# Substitutions in a nanobody against DinB

The target is Damage-inducible protein DinB: MDDQSSTVRAPAPARVDPPLAADERTMLTTWLEWHRATVHAKCAGLDPSLSSAAPLPTSPLMTVGGVVSHLRWVEAYWFETVMLNQPDLGPGGKGDPDAEWRRGAEAPLGLLLEEYEAQCAGSREITAKLELGSSARREREPGSRPTLRWVLMHMVEETARHNGHLDLLRELADGARGE

The starting nanobody, numbered sequentially rather than by an antibody scheme, is: QVQLVESGGGSVQAGGSLRLSCAASGNISDFYLVGWFRQAPGKEREGVAALFVKYEVAYYADSVKGRFTVSLDNAKNTVYLQMNSLKPEDTALYYCAATESYELFSSLNEESFDYWGQGTQVTVSA

This is the structural model for those sequences.
């Protein structure tokens, strides 16, 4: 299929079903990949002007763009800041928990998806270089360090939950349905 | 004072290749995004390619996708644009641009970029 819609739209990663049986690393990584690809799938074909639509009156920052921006920075936090003790460069880490959501409501969806895919590439490299039992380089509390295993499981949970939000946001925006 | 210096431009026949270089006076790994733009005579400047420097992930305009490749050499503090299968419509003044800012409009929109080089001419004859 020839994509003629925009020069800013990243190619969507193919969605590959996780195997029904595999070792722990393969199960965790393929489920995370399935959900990362789902973020792109739920955004594909959306009129970019609708990425900032906020259909929940009590949650004005719950938008398609907001979810993508949030997930991008959640990826950076867990894989870079927590696992590798790199500085937290995300807008929300400095006393404004809504900053990444607000950025997502304001920035173009194509850019947000590019940033998400670039971040996921970095997260994959980090995952490939560490063992599942590797402890994070940053303590969450004194003496408390998650393992890569924990981070991968959390990212599956985090991304899946927000894909559920994307399902509803997409349907409310233009009627598109599906998982 | 960040400076970007392009090099590698020149004349080539259609179907040929050129590699452009963008050398930075500061540390290139401090940039969030490095981009390549071009301006043909009488036309507006347009985005060609952009690289998210930290992750080395590149995005391309449809008109060059599959023919141009961006790469980074951290040791040489340089970003490259490899241009293959060149066409006469690729004739333009090519600029390197960069930003440290996470507040972008688009990876291929010139308003996202703070620093600009002087440009290097690429001419592709039929």
């Amino acid at each position: 299929m020839d994509d003629q819609s925009s020069t800013v739209r990243a190619p969507a990663p193919a969605r590959v079903d996780p195997p029904l049986a595999a070792d722990e690393r393969t199960m965790l990584t393929t489920w995370l990949e399935w959900h990362r690809a789902t973020v792109h799938a739920k955004c594909a074909g959306l009129d970019p002007s609708l990425s900032s639509a906020a259909p929940l009156p009590t949650s004005p920052l719950m938008t398609v763009g907001g979810v993508v921006s949030h997930l991008r920075w959640v990826e950076a936090y867990w894989f870079e800041t927590v696992m590798l003790n790199q500085p937290d460069l995300g807008p929300g880490g400095k006393g404004d928990p809504d900053a990444e959501w607000r950025r997502g409501a304001e920035a173009p969806l194509g850019l947000l998806l590019e940033e998400y895919e670039a971040q996921c590439a970095g997260s994959r490299e980090i995952t490939a270089k560490l063992e599942l039992g590797s402890s994070a380089r940053r303590e969450r509390e004194p003496g408390s360090r998650p393992t890569l295993r924990w981070v991968l499981m959390h990212m599956v949970e985090e991304t899946a939950r927000h894909n559920g939000h994307l399902d509803l946001l997409r349907e409310l925006a233009d009627g598109a349905r599906g998982e | 004072q960040v400076q970007l210096v392009e090099s590698g431009g020149g004349s080539v026949q259609a179907g040929g290749s050129l590699r452009l270089s963008c050398a930075a006076s500061g540390n290139i790994s401090d940039f969030y995004l490095v981009g390549w733009f071009r301006q043909a005579p009488g036309k507006e400047r347009e985005g060609v390619a952009a690289l998210f420097v930290k992750y080395e992930v590149a995005y391309y305009a449809d008109s060059v996708k599959g023919r141009f490749t961006v790469s980074l050499d951290n040791a040489k503090n340089t970003v490259y644009l490899q241009m293959n299968s060149l066409k006469p419509e690729d004739t333009a003044l090519y600029y390197c641009a960069a930003t440290e800012s996470y507040e972008l409009f688009s990876s291929l929109n010139e308003e996202s970029f703070d620093y600009w080089g002087q440009g290097t001419q690429v001419t592709v004859s039929a």

Every structure and every effect on binding described here is computed, not measured.

## The CDR1 and CDR2 contacts

The first round changes Y to W at position 32, in the nanobody's CDR1. The tyrosine hydrogen-bonds to target R72 and E115 and rests against E115. Predicted affinity falls sharply, and the starting design remains the incumbent, the best so far. The variant has no reliable modelled pose, but the larger indole probably cannot reproduce the tyrosine's hydrogen bonds.

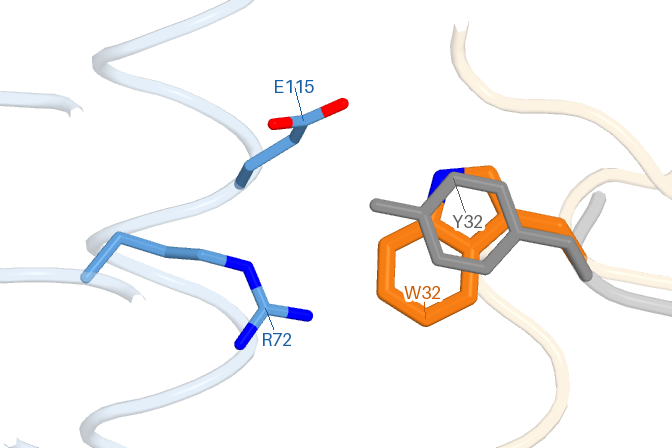
Y to W at position 32, with the old side chain gray, the new one orange, and target R72 and E115 blue. Throughout, dashed lines are the polar contacts of just the one model drawn; some don't hold up in repeat predictions, and the text doesn't count them.

Next comes F to N at position 52, in CDR2, where the ring lies against target E114, E115 and A118. The result is a large fall in predicted affinity, with no dependable placement of the nanobody. A small polar amide is likely a poor cover for alanine and the carbon stems of the glutamates.

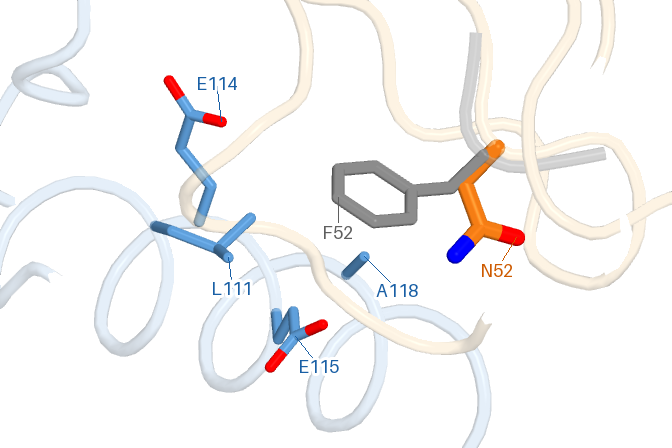
F to N at position 52, overlaid on the earlier pose beside target L111, E114, E115 and A118.

Y to Q at position 32 replaces the partner of target R72 and E115 with a flexible amide. Predicted affinity falls steeply, and the pose is uncertain. Glutamine can form hydrogen bonds, so the tyrosine's reach and rigidity may matter too.

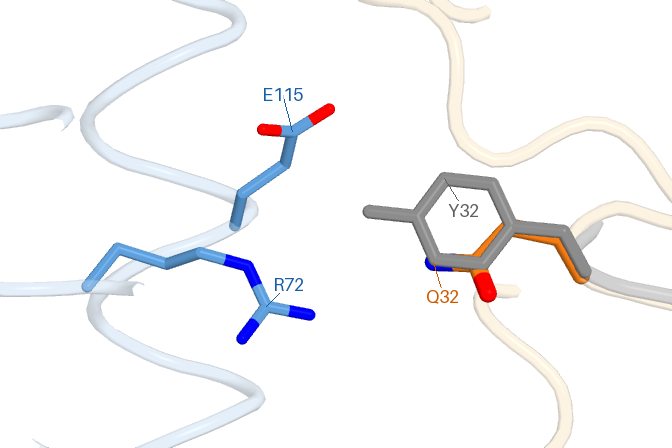
Y to Q at position 32, with target R72 and E115.

K to N at position 54 exchanges a lysine that forms a salt bridge with target E80 and a hydrogen bond with Q86. Predicted affinity falls far below the incumbent's. No trustworthy complex emerges, plausibly because the shorter, neutral asparagine cannot pair with the charge of E80.

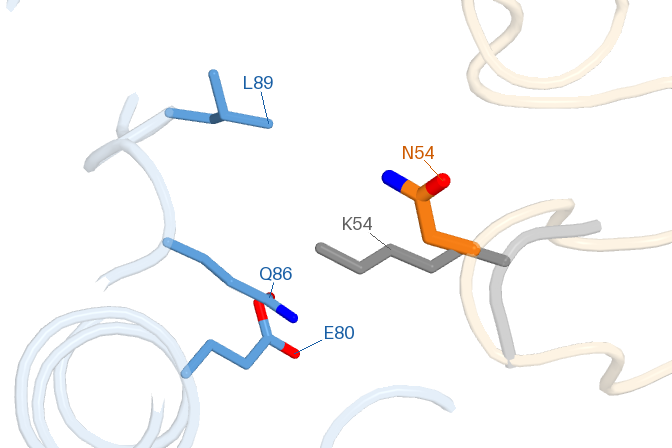
K to N at position 54, with target E80, Q86 and L89.

The following round changes Y to Q at position 55. This tyrosine hydrogen-bonds to target E80 and Q119 and nestles against them, A118 and G122. Predicted affinity falls. Glutamine still touches A118 and bonds to Q119, and binder K54 now leans on E80, but this apparently does not make up for the ring's lost contacts with E80 and G122.

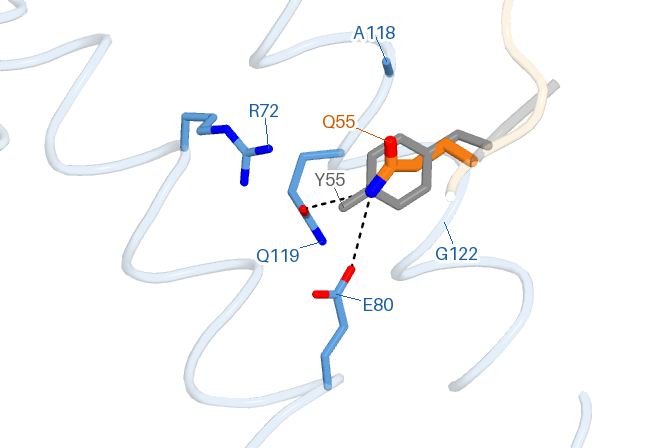
Y to Q at position 55, with target R72, E80, A118, Q119 and G122.

## The CDR3 loop

F to L at position 105 alters a residue that only grazes target P108 and L111. Predicted affinity rises, and this variant becomes the incumbent. Leucine makes the same faint contacts, so they do not explain the gain.

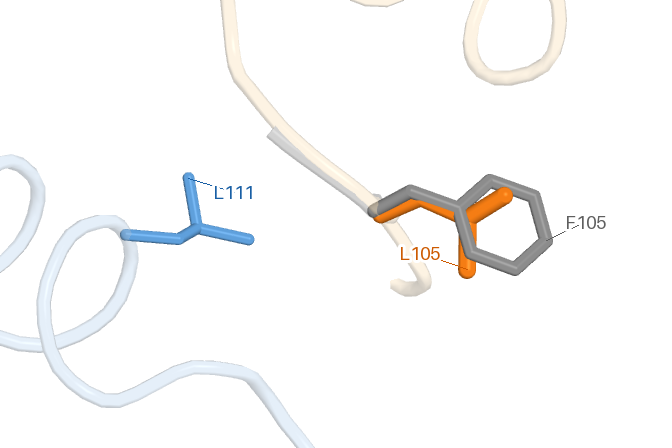
F to L at position 105, with target L111.

With L105 carried forward, the next substitution is Y to K at position 102. The ring sits against target W73 and L89, while its backbone hydrogen-bonds to target R103. Here predicted affinity falls. Lysine keeps only the backbone bond, which suggests that the ring's packing is useful.

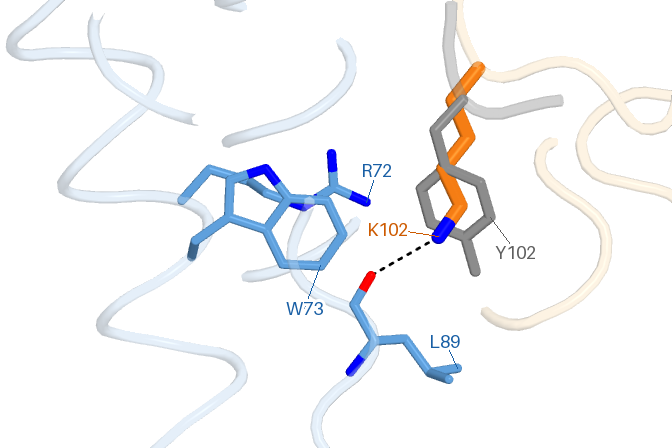
Y to K at position 102, with target R72, W73 and L89.

Y to D at position 102 puts a short acid in place of the same ring beside target W73 and L89. Predicted affinity falls heavily. The backbone bond to R103 survives, but the packing goes, the nanobody shifts, and binder K54 loses its bond to target Q86. A carboxylate is probably ill suited to this nonpolar patch.

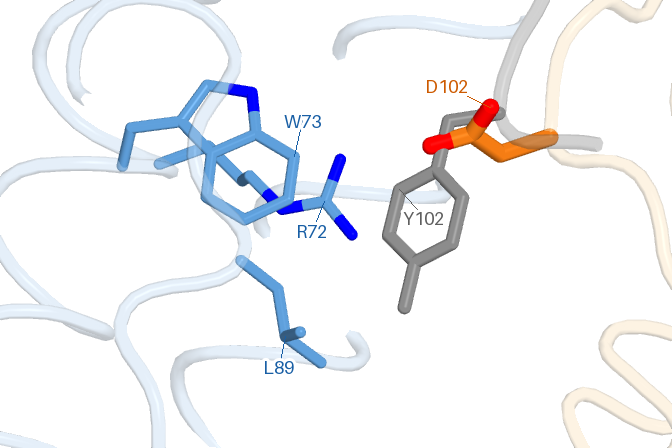
Y to D at position 102, with target R72, W73 and L89.

## Tyrosines facing the target's helices

Y to H at position 32 offers target R72 and E115 a smaller polar ring in place of their tyrosine partner. There is a steep fall in predicted affinity, and no convincing pose. Taken with tryptophan and glutamine, this suggests that the site needs a hydroxyl held at tyrosine's length, able both to accept and to donate a hydrogen bond.

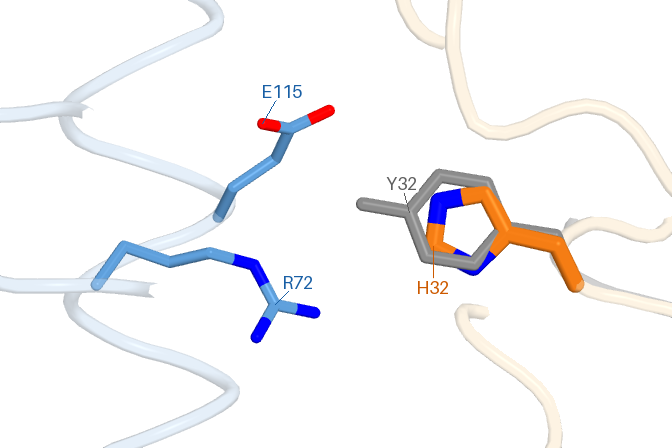
Y to H at position 32, with target R72 and E115.

Y to F at position 55 removes just the hydroxyl that bonds to target E80 and Q119. Predicted affinity falls sharply. The ring still covers A118, Q119 and G122, but those bonds and the E80 contact vanish, as does the bond from binder K54 to target Q86. The hydroxyl seems to hold a polar network together.

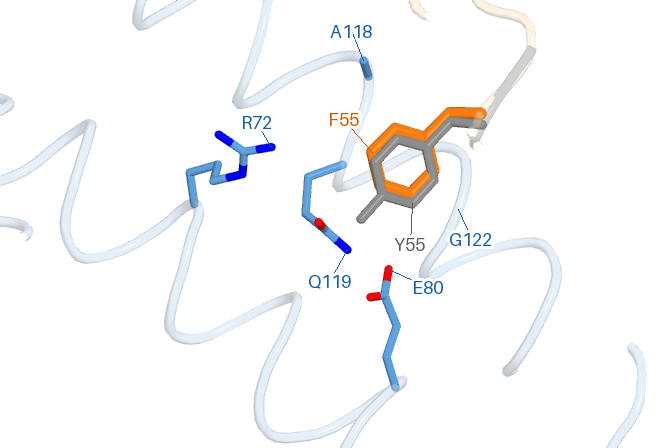
Y to F at position 55, with target R72, E80, A118, Q119 and G122.

Y to W at position 55 sets a larger ring where tyrosine bonds to target E80 and Q119. Again the fall in predicted affinity is large. Tryptophan lies on A118, Q119 and G122 without hydrogen bonding, while binder K54 and Y59 lose their bonds to target Q86 and E117, respectively. Extra bulk appears to be no replacement for the polar contacts.

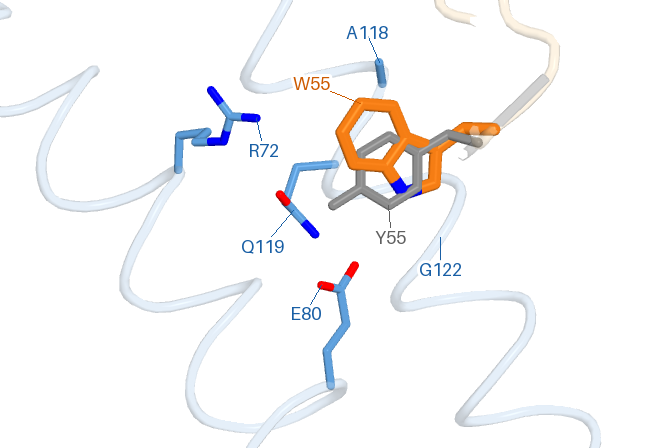
Y to W at position 55, with target R72, E80, A118, Q119 and G122.

The next round changes Y to I at position 59, in CDR2. In the incumbent, this tyrosine rests on target E114 and hydrogen-bonds to that residue's backbone and to E117. Predicted affinity rises, and I59 joins L105 in the incumbent. Isoleucine keeps only the packing against E114. The contacts do not account for the gain, though the lost bonds may have offered little over bonds to water.

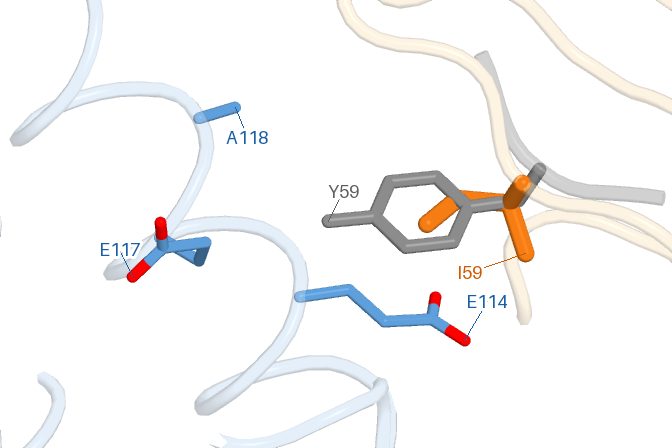
Y to I at position 59, with target E114, E117 and A118.

Y to V at position 102 replaces a ring that now packs only against target W73. Predicted affinity falls. Valine makes a backbone hydrogen bond to target R103 but loses W73, so a nonpolar side chain this short seems insufficient.

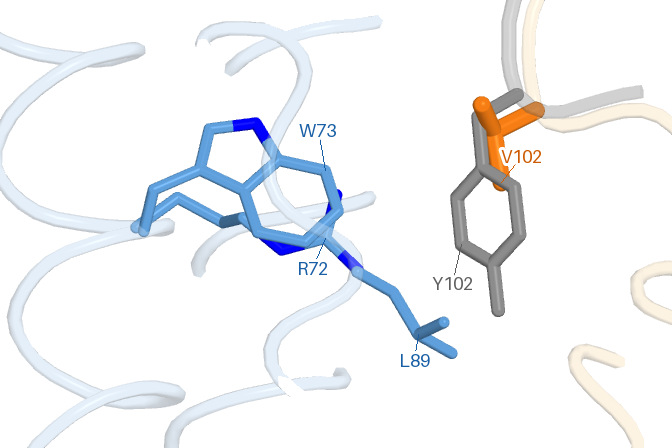
Y to V at position 102, with target R72, W73 and L89.

Y to T at position 55 swaps the partner of target E80 and Q119 for a hydroxyl on a much shorter stem. Predicted affinity falls a long way. Threonine bonds to the backbone of A118 and touches A118 and G122, but misses E80 and Q119. Of the replacements here, only glutamine keeps the Q119 bond, perhaps explaining its milder loss.

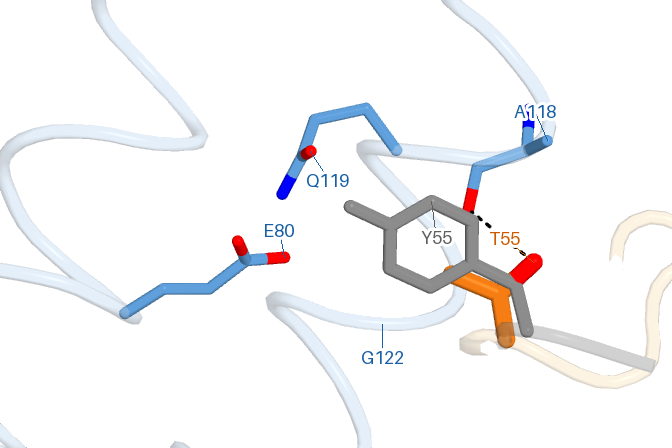
Y to T at position 55, with target E80, A118, Q119 and G122.

## Packing surfaces of CDR3 and CDR2

L to I at position 104 reshapes a residue that contacts target L111 and hydrogen-bonds through its backbone to target R103. Predicted affinity rises, so the incumbent takes on I104. Those contacts persist, binder Y102 regains its backbone bond to R103, and binder L105 settles against target A107 and P108. Branching closer to the backbone may steady the loop in a better-fitting shape.

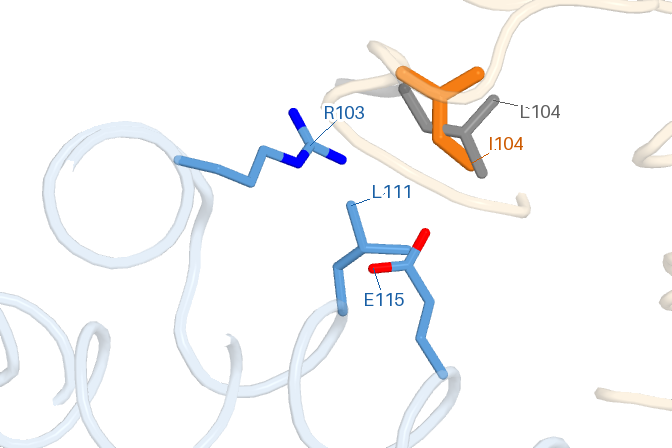
L to I at position 104, with target R103, L111 and E115.

Y to R at position 102 exchanges the tyrosine that lies on target W73 and bonds through its backbone to R103. Predicted affinity is about level, and the incumbent keeps Y102. Arginine loses the backbone bond but contacts W73 and L89. Its long chain and flat tip may supply the packing that lysine, aspartate and valine lack on earlier incumbents.

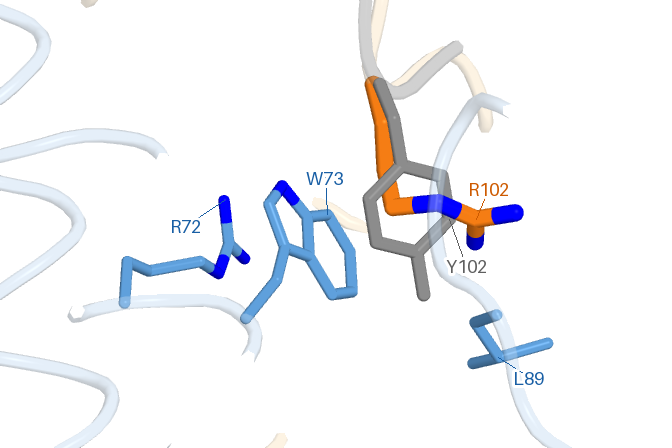
Y to R at position 102, with target R72, W73 and L89.

F to K at position 52 brings a positive charge to where the ring meets target E114, E115 and A118. Predicted affinity falls sharply, and the variant cannot be placed reliably. As with asparagine, the likely reason is the loss of a broad nonpolar face, which the nearby acids do not offset.

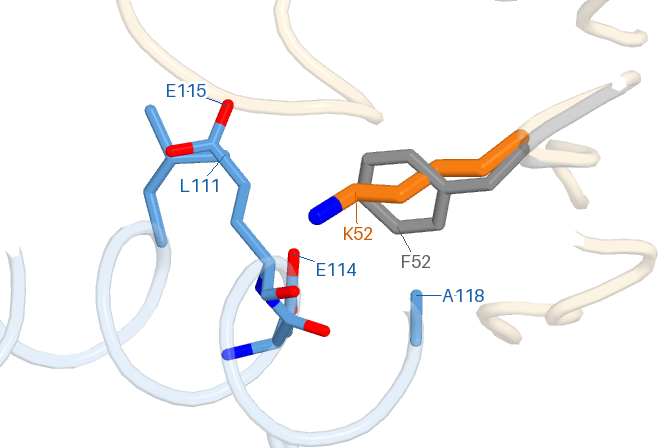
F to K at position 52, overlaid on the earlier pose beside target L111, E114, E115 and A118.

## The whole interface

The best design combines Y to I at position 59, L to I at position 104 and F to L at position 105. Its predicted affinity is far above the starting design's, and its interface is modelled with confidence.

Its sequence is: QVQLVESGGGSVQAGGSLRLSCAASGNISDFYLVGWFRQAPGKEREGVAALFVKYEVAIYADSVKGRFTVSLDNAKNTVYLQMNSLKPEDTALYYCAATESYEILSSLNEESFDYWGQGTQVTVSA

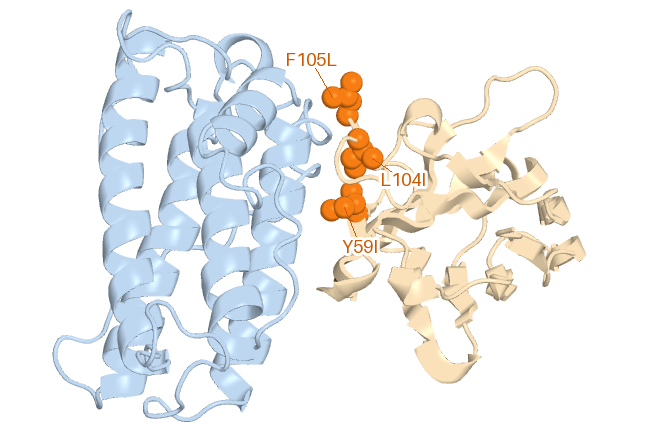
The final complex, with the target pale blue, the nanobody pale orange and the changed side chains as orange spheres.

Against DinB, the predictions favor keeping four anchors on the binder. Y32 supplies a hydroxyl for target R72 and E115, and F52 a nonpolar ring over E114, E115 and A118. K54 brings a long, positive side chain to target E80 and Q86, while Y55 packs along the helix and bonds to E80 and Q119.

At binder position 102, they favor a side chain that lies against target W73, either tyrosine or arginine. The predicted gains come from branched aliphatic residues around the anchors: I59 on target E114, I104 on L111, and L105 by A107 and P108. The predictions argue against replacing the tyrosines at 32 and 55 even with other aromatics, putting a polar or charged residue at 52, making 54 short and neutral, or placing lysine, valine or especially aspartate at 102.